# Reshaping a nanobody against urease subunit gamma

The starting design was a 121-residue nanobody modelled against urease subunit gamma, lying across a helical face and the edge of a neighbouring strand.

Target sequence: MQLTPREVEKLMIYTLSDVAFKRKARGLKLNYPEAVSIITETAMEGARDGKSVEDVMKEASKVLTKDDVMDGVADLIPNVQVEAIFTDGSRLVTVHDPIK

Starting nanobody: EVQLVESGGGVVQPGRSLRLSCAASGFPLIFYLNHWVRQAPGKGLEWIGNILAGFAKSYNPSLKSLVTISRDDSTNTLYLQMNSLRAEDTAIYYCARQSLLGGSAGGFDYWGKGTLVTVSS

The predicted pose of the binder on its target:
Amino acid sequence: MQLTPREVEKLMIYTLSDVAFKRKARGLKLNYPEAVSIITETAMEGARDGKSVEDVMKEASKVLTKDDVMDGVADLIPNVQVEAIFTDGSRLVTVHDPIK
Amino acid sequence: EVQLVESGGGVVQPGRSLRLSCAASGFPLIFYLNHWVRQAPGKGLEWIGNILAGFAKSYNPSLKSLVTISRDDSTNTLYLQMNSLRAEDTAIYYCARQSLLGGSAGGFDYWGKGTLVTVSS
Repeated sequence: MQLTPREVEKLMIYTLSDVAFKRKARGLKLNYPEAVSIITETAMEGARDGKSVEDVMKEASKVLTKDDVMDGVADLIPNVQVEAIFTDGSRLVTVHDPIK
Repeated sequence: EVQLVESGGGVVQPGRSLRLSCAASGFPLIFYLNHWVRQAPGKGLEWIGNILAGFAKSYNPSLKSLVTISRDDSTNTLYLQMNSLRAEDTAIYYCARQSLLGGSAGGFDYWGKGTLVTVSS
């Protein structure tokens, strides 16, 4: 199987997010890249599911709480900007202050 | 050997734009979270933003409207586009790497030597 560079990049995000979700399900705290990957994947999947930009932003801002991440991680992520593919085209989604 | 080499700095007039480059060798940028950081004369380090796998970026809210981070995986190069430059953007600009799989909350494991940007009339 041969993947395009863009497909490889998507697989990297999904793989890291899968690891992060498994850690979260075990009650373990997430590091910075794990937290970013979950927020990103939530936005990408919401867009693919046909949700509006507003719904995607709302859901991505609720997927993690401060209790899900290592101390200090929430403060290091003031925003996450995701290029996501919606049913009507690519849009830039900015999730502000995503970990509360 | 892991190396990060910044370039593209120099003297630029206020209001102009500048694109900085960070050439990475010894590792593929796609497998790491990559950051831009700057240090103005006599000041501490200021985080500019980062990019994860080409799809996710984060920016310092005070700089978000002025900067764009991008990456070219075919050349393994990270970019910082800066627009509407001001005198206060005068600084040494560094790129830095952060491991995706490290056990710490966050921390950079490799830094470049920096490239100087001077914004003056």

All structures and binding effects here were predicted by computation, and none was measured. Numbering runs sequentially along each chain, without an antibody scheme.

CDR2 supplied much of the interface. The backbones of its Phe55, Lys57 and Tyr59 hydrogen-bonded to target Glu83, Gln81 and Asn79, while the Phe55 ring lay against target Arg6, Glu9 and Lys10. CDR1 touched target Val8, Met12 and Tyr32, Leu100 of CDR3 rested on target Leu16 and Pro33, and framework Arg71 formed a salt bridge with target Glu9.

## G54N, F55Y and L100F

The predicted consequence of G54N, F55Y and L100F was a loss of binding relative to the start. All three enlarged residues facing the target helices, so crowding was possible, but the model gave no reliable pose in which to check.

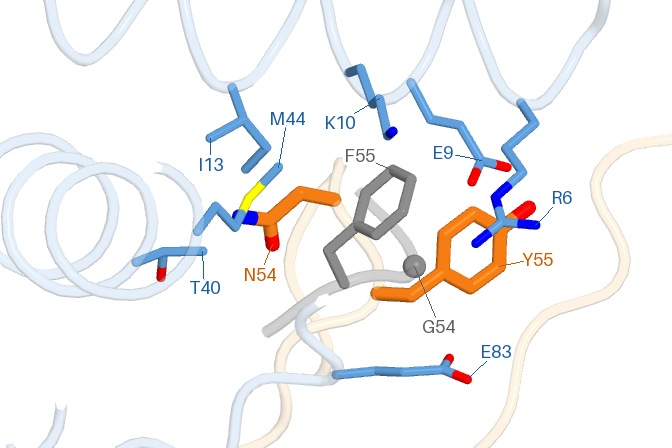
F55Y and G54N laid onto the earlier pose, with old side chains gray, new ones orange, and target residues including Arg6, Glu9 and Lys10 blue. These views use one predicted model apiece and draw its polar contacts as dashes; the text follows the consensus of the predictions, so the two can differ.

## L33F and A56G

With L33F and A56G, modelled binding went down. Binder Leu33 had touched target Tyr32 and Pro33, and Ala56 had touched target Thr40. The variant could not be placed confidently, and either the added ring or the missing methyl may have been responsible.

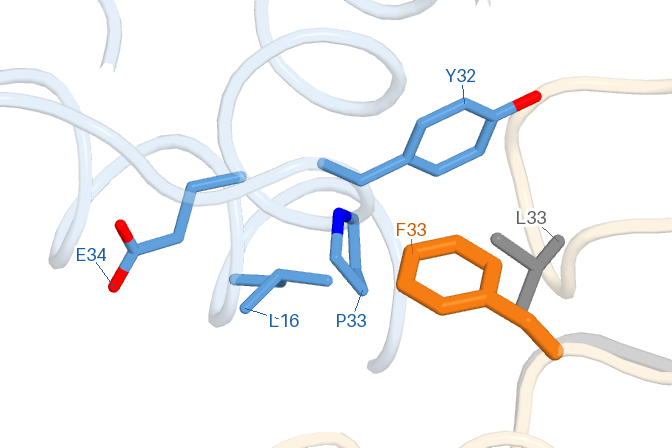
L33F laid onto the earlier pose, near target Leu16, Tyr32 and Pro33.

## A56V

A56V greatly improved predicted binding and gave the new working design. Valine sat on target Thr40 as alanine had, while binder Leu33 lost target Pro33, so the contacts alone did not explain the gain. Valine's branched side chain may have filled the space better and favored the extended backbone needed for strand pairing.

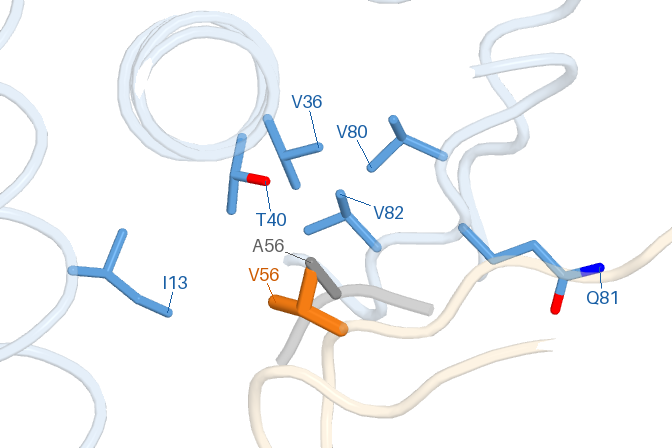
A56V among target Ile13, Val36, Thr40 and Val82.

## F55H, Y59N and A105Y

F55H, Y59N and A105Y brought a large predicted loss, with no dependable pose. In the working design, Phe55 also reached target Ile13 and Met44, nonpolar partners probably less suited to histidine. However, binder Tyr59 had contacted target Asn79 and Gln81, and Ala105 target Tyr32 and Met70, so the cause stayed open.

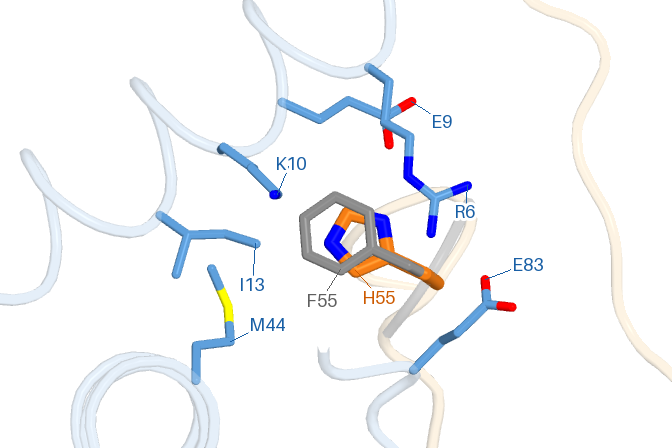
F55H beside target Arg6, Lys10, Ile13 and Met44.

## I30M, Y59N and G103D

Computed binding moved upward with I30M, Y59N and G103D, and all three were kept. Binder Asn59 retained the backbone bond to target Asn79 and replaced tyrosine's packing with hydrogen bonds to target Asn79 and Gln81. Binder residue 30 shifted from target Glu9 to Val8, and Asp103 found no lasting partner. Pairing amide with amide was a plausible source of the gain, though it was never tested alone.

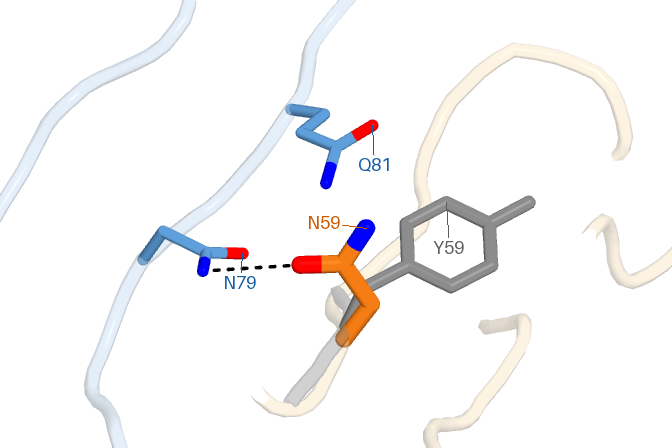
Y59N beside target Asn79 and Gln81.

## V56H

V56H sharply reduced predicted binding and left the pose uncertain. Binder Val56 had by now nestled against target Thr40 and Val82, where a polar imidazole ring was probably too bulky and costly to bury.

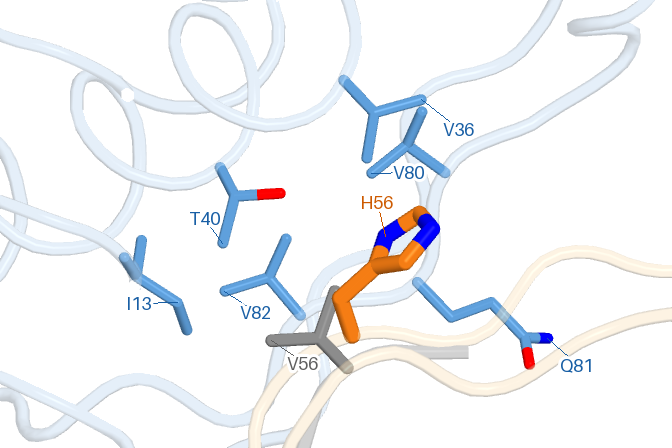
V56H among target Ile13, Val36, Thr40 and Val82.

## F31L and L100R

The modelled result of F31L and L100R was a large loss. Binder residue 31 moved from target Val8 to Met12, while Arg100 gave up leucine's contacts with target Met12 and Leu16 and found no stable replacement. That greasy patch presumably offered nothing to compensate a charge.

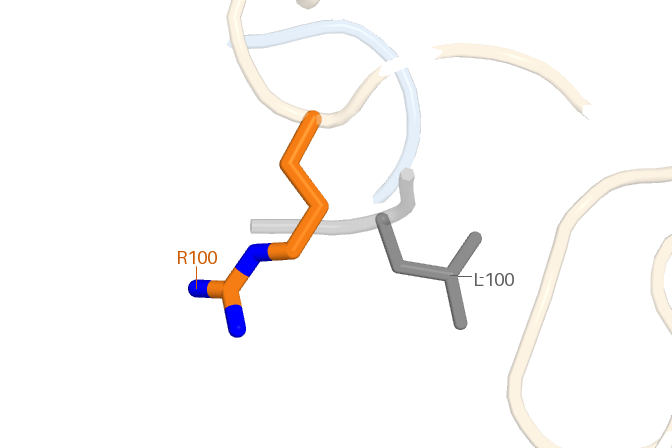
L100R with the old binder laid onto the new pose and no target residue near enough to draw.

## V56L

V56L sent predicted binding downward. Leucine kept target Thr40 and reached Ile13 and Val36, but lost Val82, and binder Leu100 came off target Leu16. The longer side chain apparently bought its new contacts by disturbing the fit elsewhere.

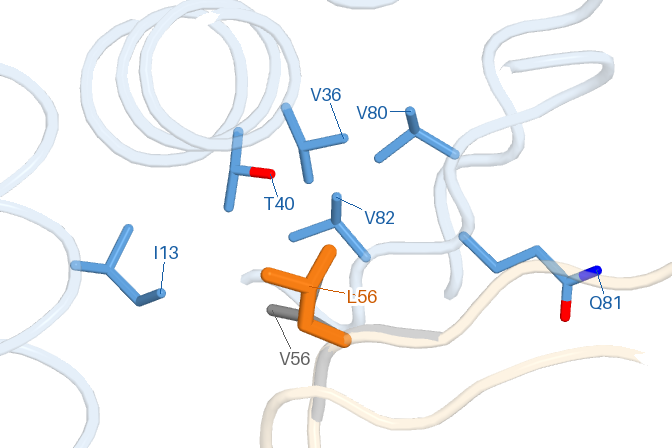
V56L among target Ile13, Val36, Thr40 and Val82.

## A53N and L101W

A53N with L101W weakened computed binding considerably. Binder Ala53 had touched only target Glu9, whereas asparagine also bonded to its backbone and reached target Met12 and Ile13. Binder Trp101 leaned on target Leu16, which leucine had only grazed. These added contacts did not explain the loss, although burying an amide against nonpolar residues may have been costly.

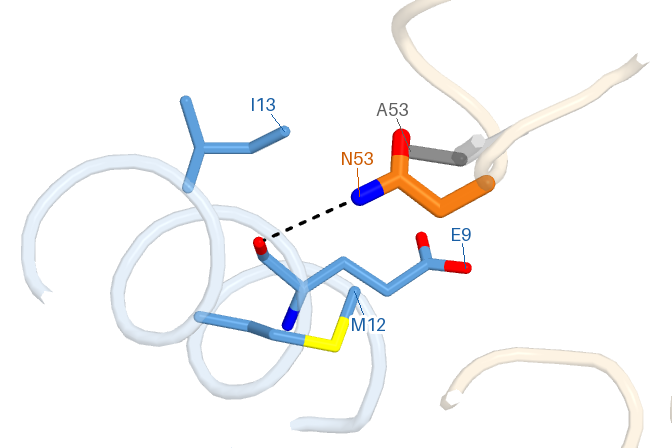
A53N beside target Glu9, Met12 and Ile13.

## S58T

S58T produced a loss in predicted binding. Binder Ser58 had hydrogen-bonded to both the backbone and side chain of target Asn79, and threonine kept only the backbone bond. Its extra methyl may have restricted how the hydroxyl could turn.

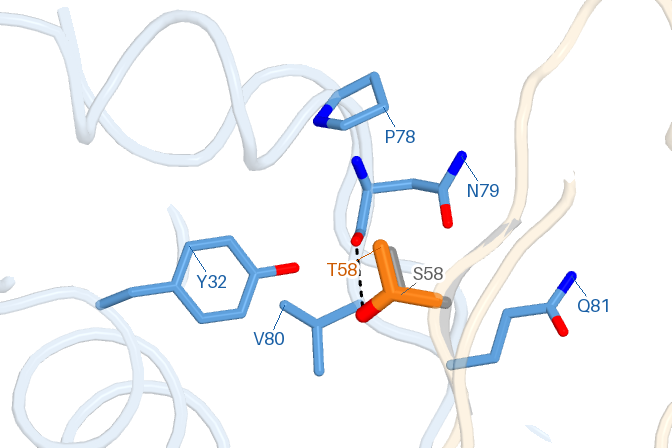
S58T near target Tyr32, Pro78 and Asn79.

## L33G, F55I and L101I

With L33G, F55I and L101I, expected binding fell steeply. Binder Gly33 lost target Tyr32, and Ile55 kept its backbone bond to target Glu83 but no longer reached Ile13. Neither Leu100 nor Ile101 of the binder held a steady contact. New packing elsewhere, including binder His35 on target Tyr32, apparently could not replace so much hydrophobic surface.

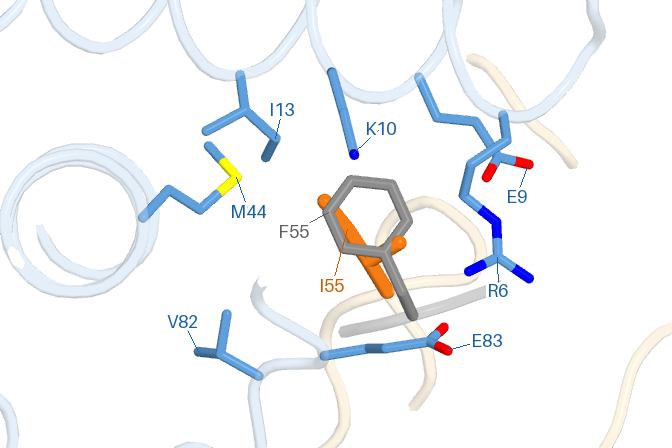
F55I beside target Arg6, Lys10, Ile13 and Met44.

## F31L and A53H

F31L and A53H greatly reduced modelled binding. Binder Leu31 again traded target Val8 for Met12, and His53 spread from target Glu9 onto Met12 and Ile13. Binder Met30 also met target Met12 while Leu100 lost it, suggesting competition for limited room, though neither substitution was isolated.

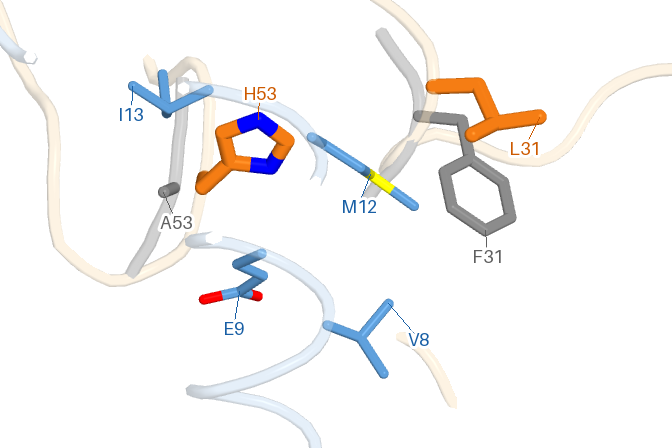
A53H and F31L beside target Val8, Glu9, Met12 and Ile13.

## G54H and F55W

G54H and F55W made essentially no difference to predicted binding and were not kept. Binder His54 added packing and a hydrogen bond to target Glu9. Trp55 preserved phenylalanine's contacts and extended over target Glu9, Val82 and Glu83. A larger aromatic seemed tolerated in this pairing, but the extra contacts brought no net benefit.

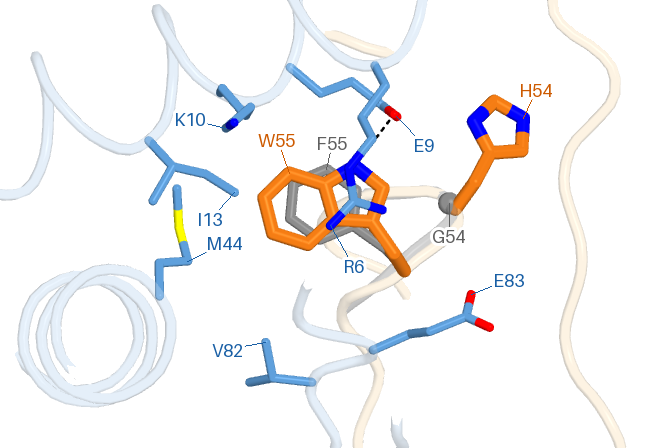
F55W and G54H near target Glu9, Ile13, Met44 and Glu83.

## G54S and F108L

Predicted binding rose with G54S and F108L, and both entered the working design. Binder Ser54 kept glycine's backbone bond to target Glu9 and added one through its hydroxyl, a good donor for a carboxylate. Binder Phe55 also regained contact with that glutamate. Residue 108 of the binder had no persistent target contact before or after, making serine the likelier contributor, though an indirect effect remained possible.

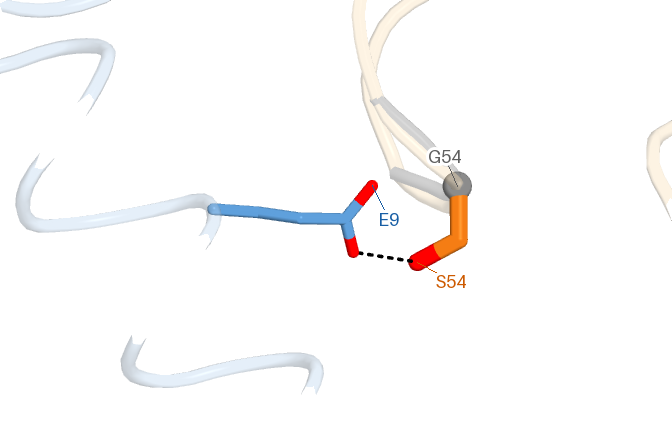
G54S beside target Glu9.

## L100D

L100D severely reduced computed binding. Aspartate abandoned target Met12 and Leu16, and binder Phe31 lost target Val8. Together with the earlier arginine design, this single substitution suggested that the patch needed a hydrophobic partner and suited neither charge.

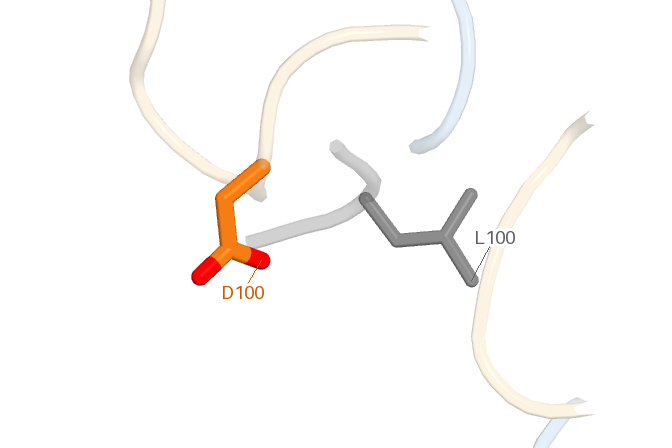
L100D with the old binder laid onto the new pose and no target residue within drawing distance.

## F55H, K57L and S58N

The predicted outcome of F55H, K57L and S58N was a large loss. The three original residues had hydrogen-bonded to target Glu83, Gln81 and Asn79. Backbone bonds can survive substitution, but these may have depended on side chains holding the loop in place. No trustworthy pose emerged to show what gave way.

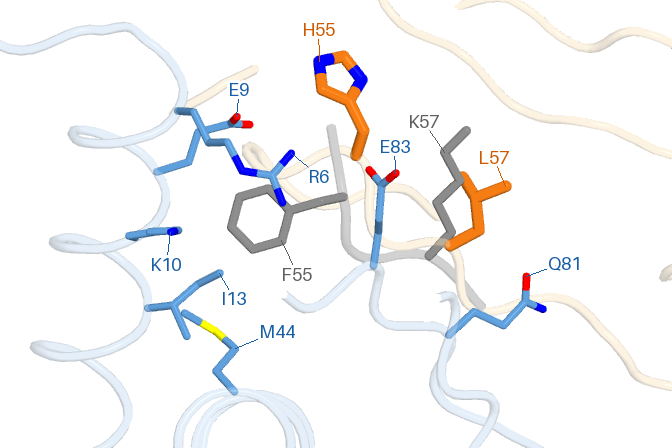
F55H and K57L laid onto the earlier pose, near target Ile13, Met44, Gln81 and Glu83.

## S54N, F55D and N59M

Modelled binding dropped sharply with S54N, F55D and N59M, again without a reliable pose. The binder lost its hydroxyl for target Glu9, its ring against the helices and its amide for target Asn79 and Gln81. Its new Asp55 may also have been repelled by target Glu9 and Glu83.

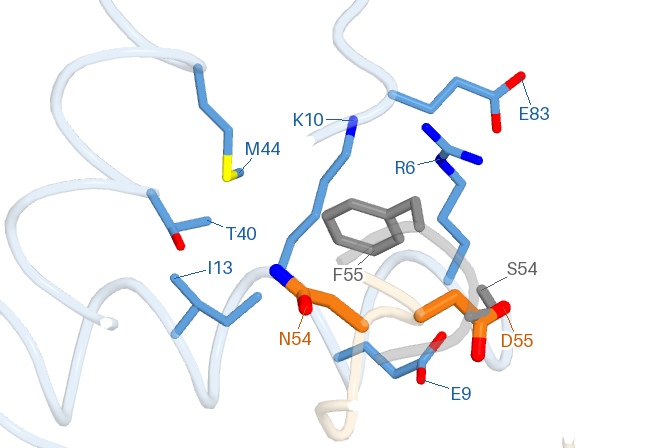
F55D and S54N laid onto the earlier pose, near target Glu9, Ile13, Met44 and Glu83.

## The design carrying I30M, G54S, A56V, Y59N, G103D and F108L

The best design overall combined these six substitutions. Its interface was confidently modelled, and its predicted binding was far better than the start's.

Final nanobody: EVQLVESGGGVVQPGRSLRLSCAASGFPLMFYLNHWVRQAPGKGLEWIGNILASFVKSNNPSLKSLVTISRDDSTNTLYLQMNSLRAEDTAIYYCARQSLLGDSAGGLDYWGKGTLVTVSS

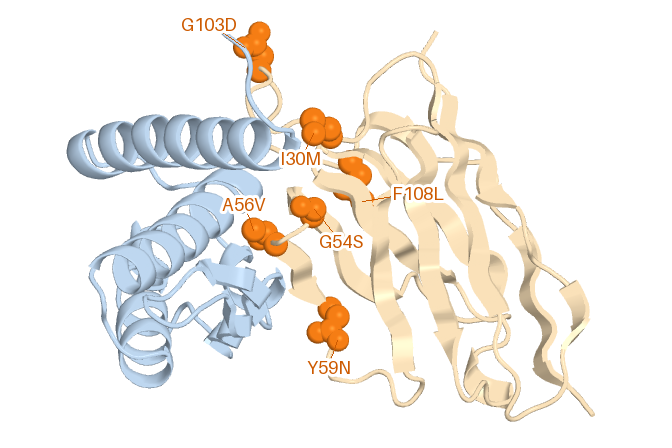
The whole final complex, with the target pale blue, the binder pale orange and side chains changed from the start as orange spheres.

The predictions favored a binder whose CDR2 backbone ran along the target strand from Asn79 to Glu83. On the nonpolar side, they preferred a large aromatic at binder position 55, reaching target Ile13 and Met44, and a compact valine at 56 over target Thr40, the clearest single gain. On the polar side, they favored small hydrogen-bonding residues: Ser58 for target Asn79 and, less certainly, Ser54 for target Glu9 and Asn59 for target Asn79 and Gln81. Around this core, the best model kept hydrophobic Leu100 on target Met12 and Leu16, Phe31 on target Val8 and Leu33 on target Tyr32.

In the binder, the predictions argued against a charge at 100, side chains larger than valine at 56 and threonine at 58. Combined substitutions also cautioned against enlarging Ala53, trimming Phe31, resizing Leu33 or replacing Phe55 with something smaller or more polar. Throughout, the models favored a close match in size and polarity over simply touching more of the target.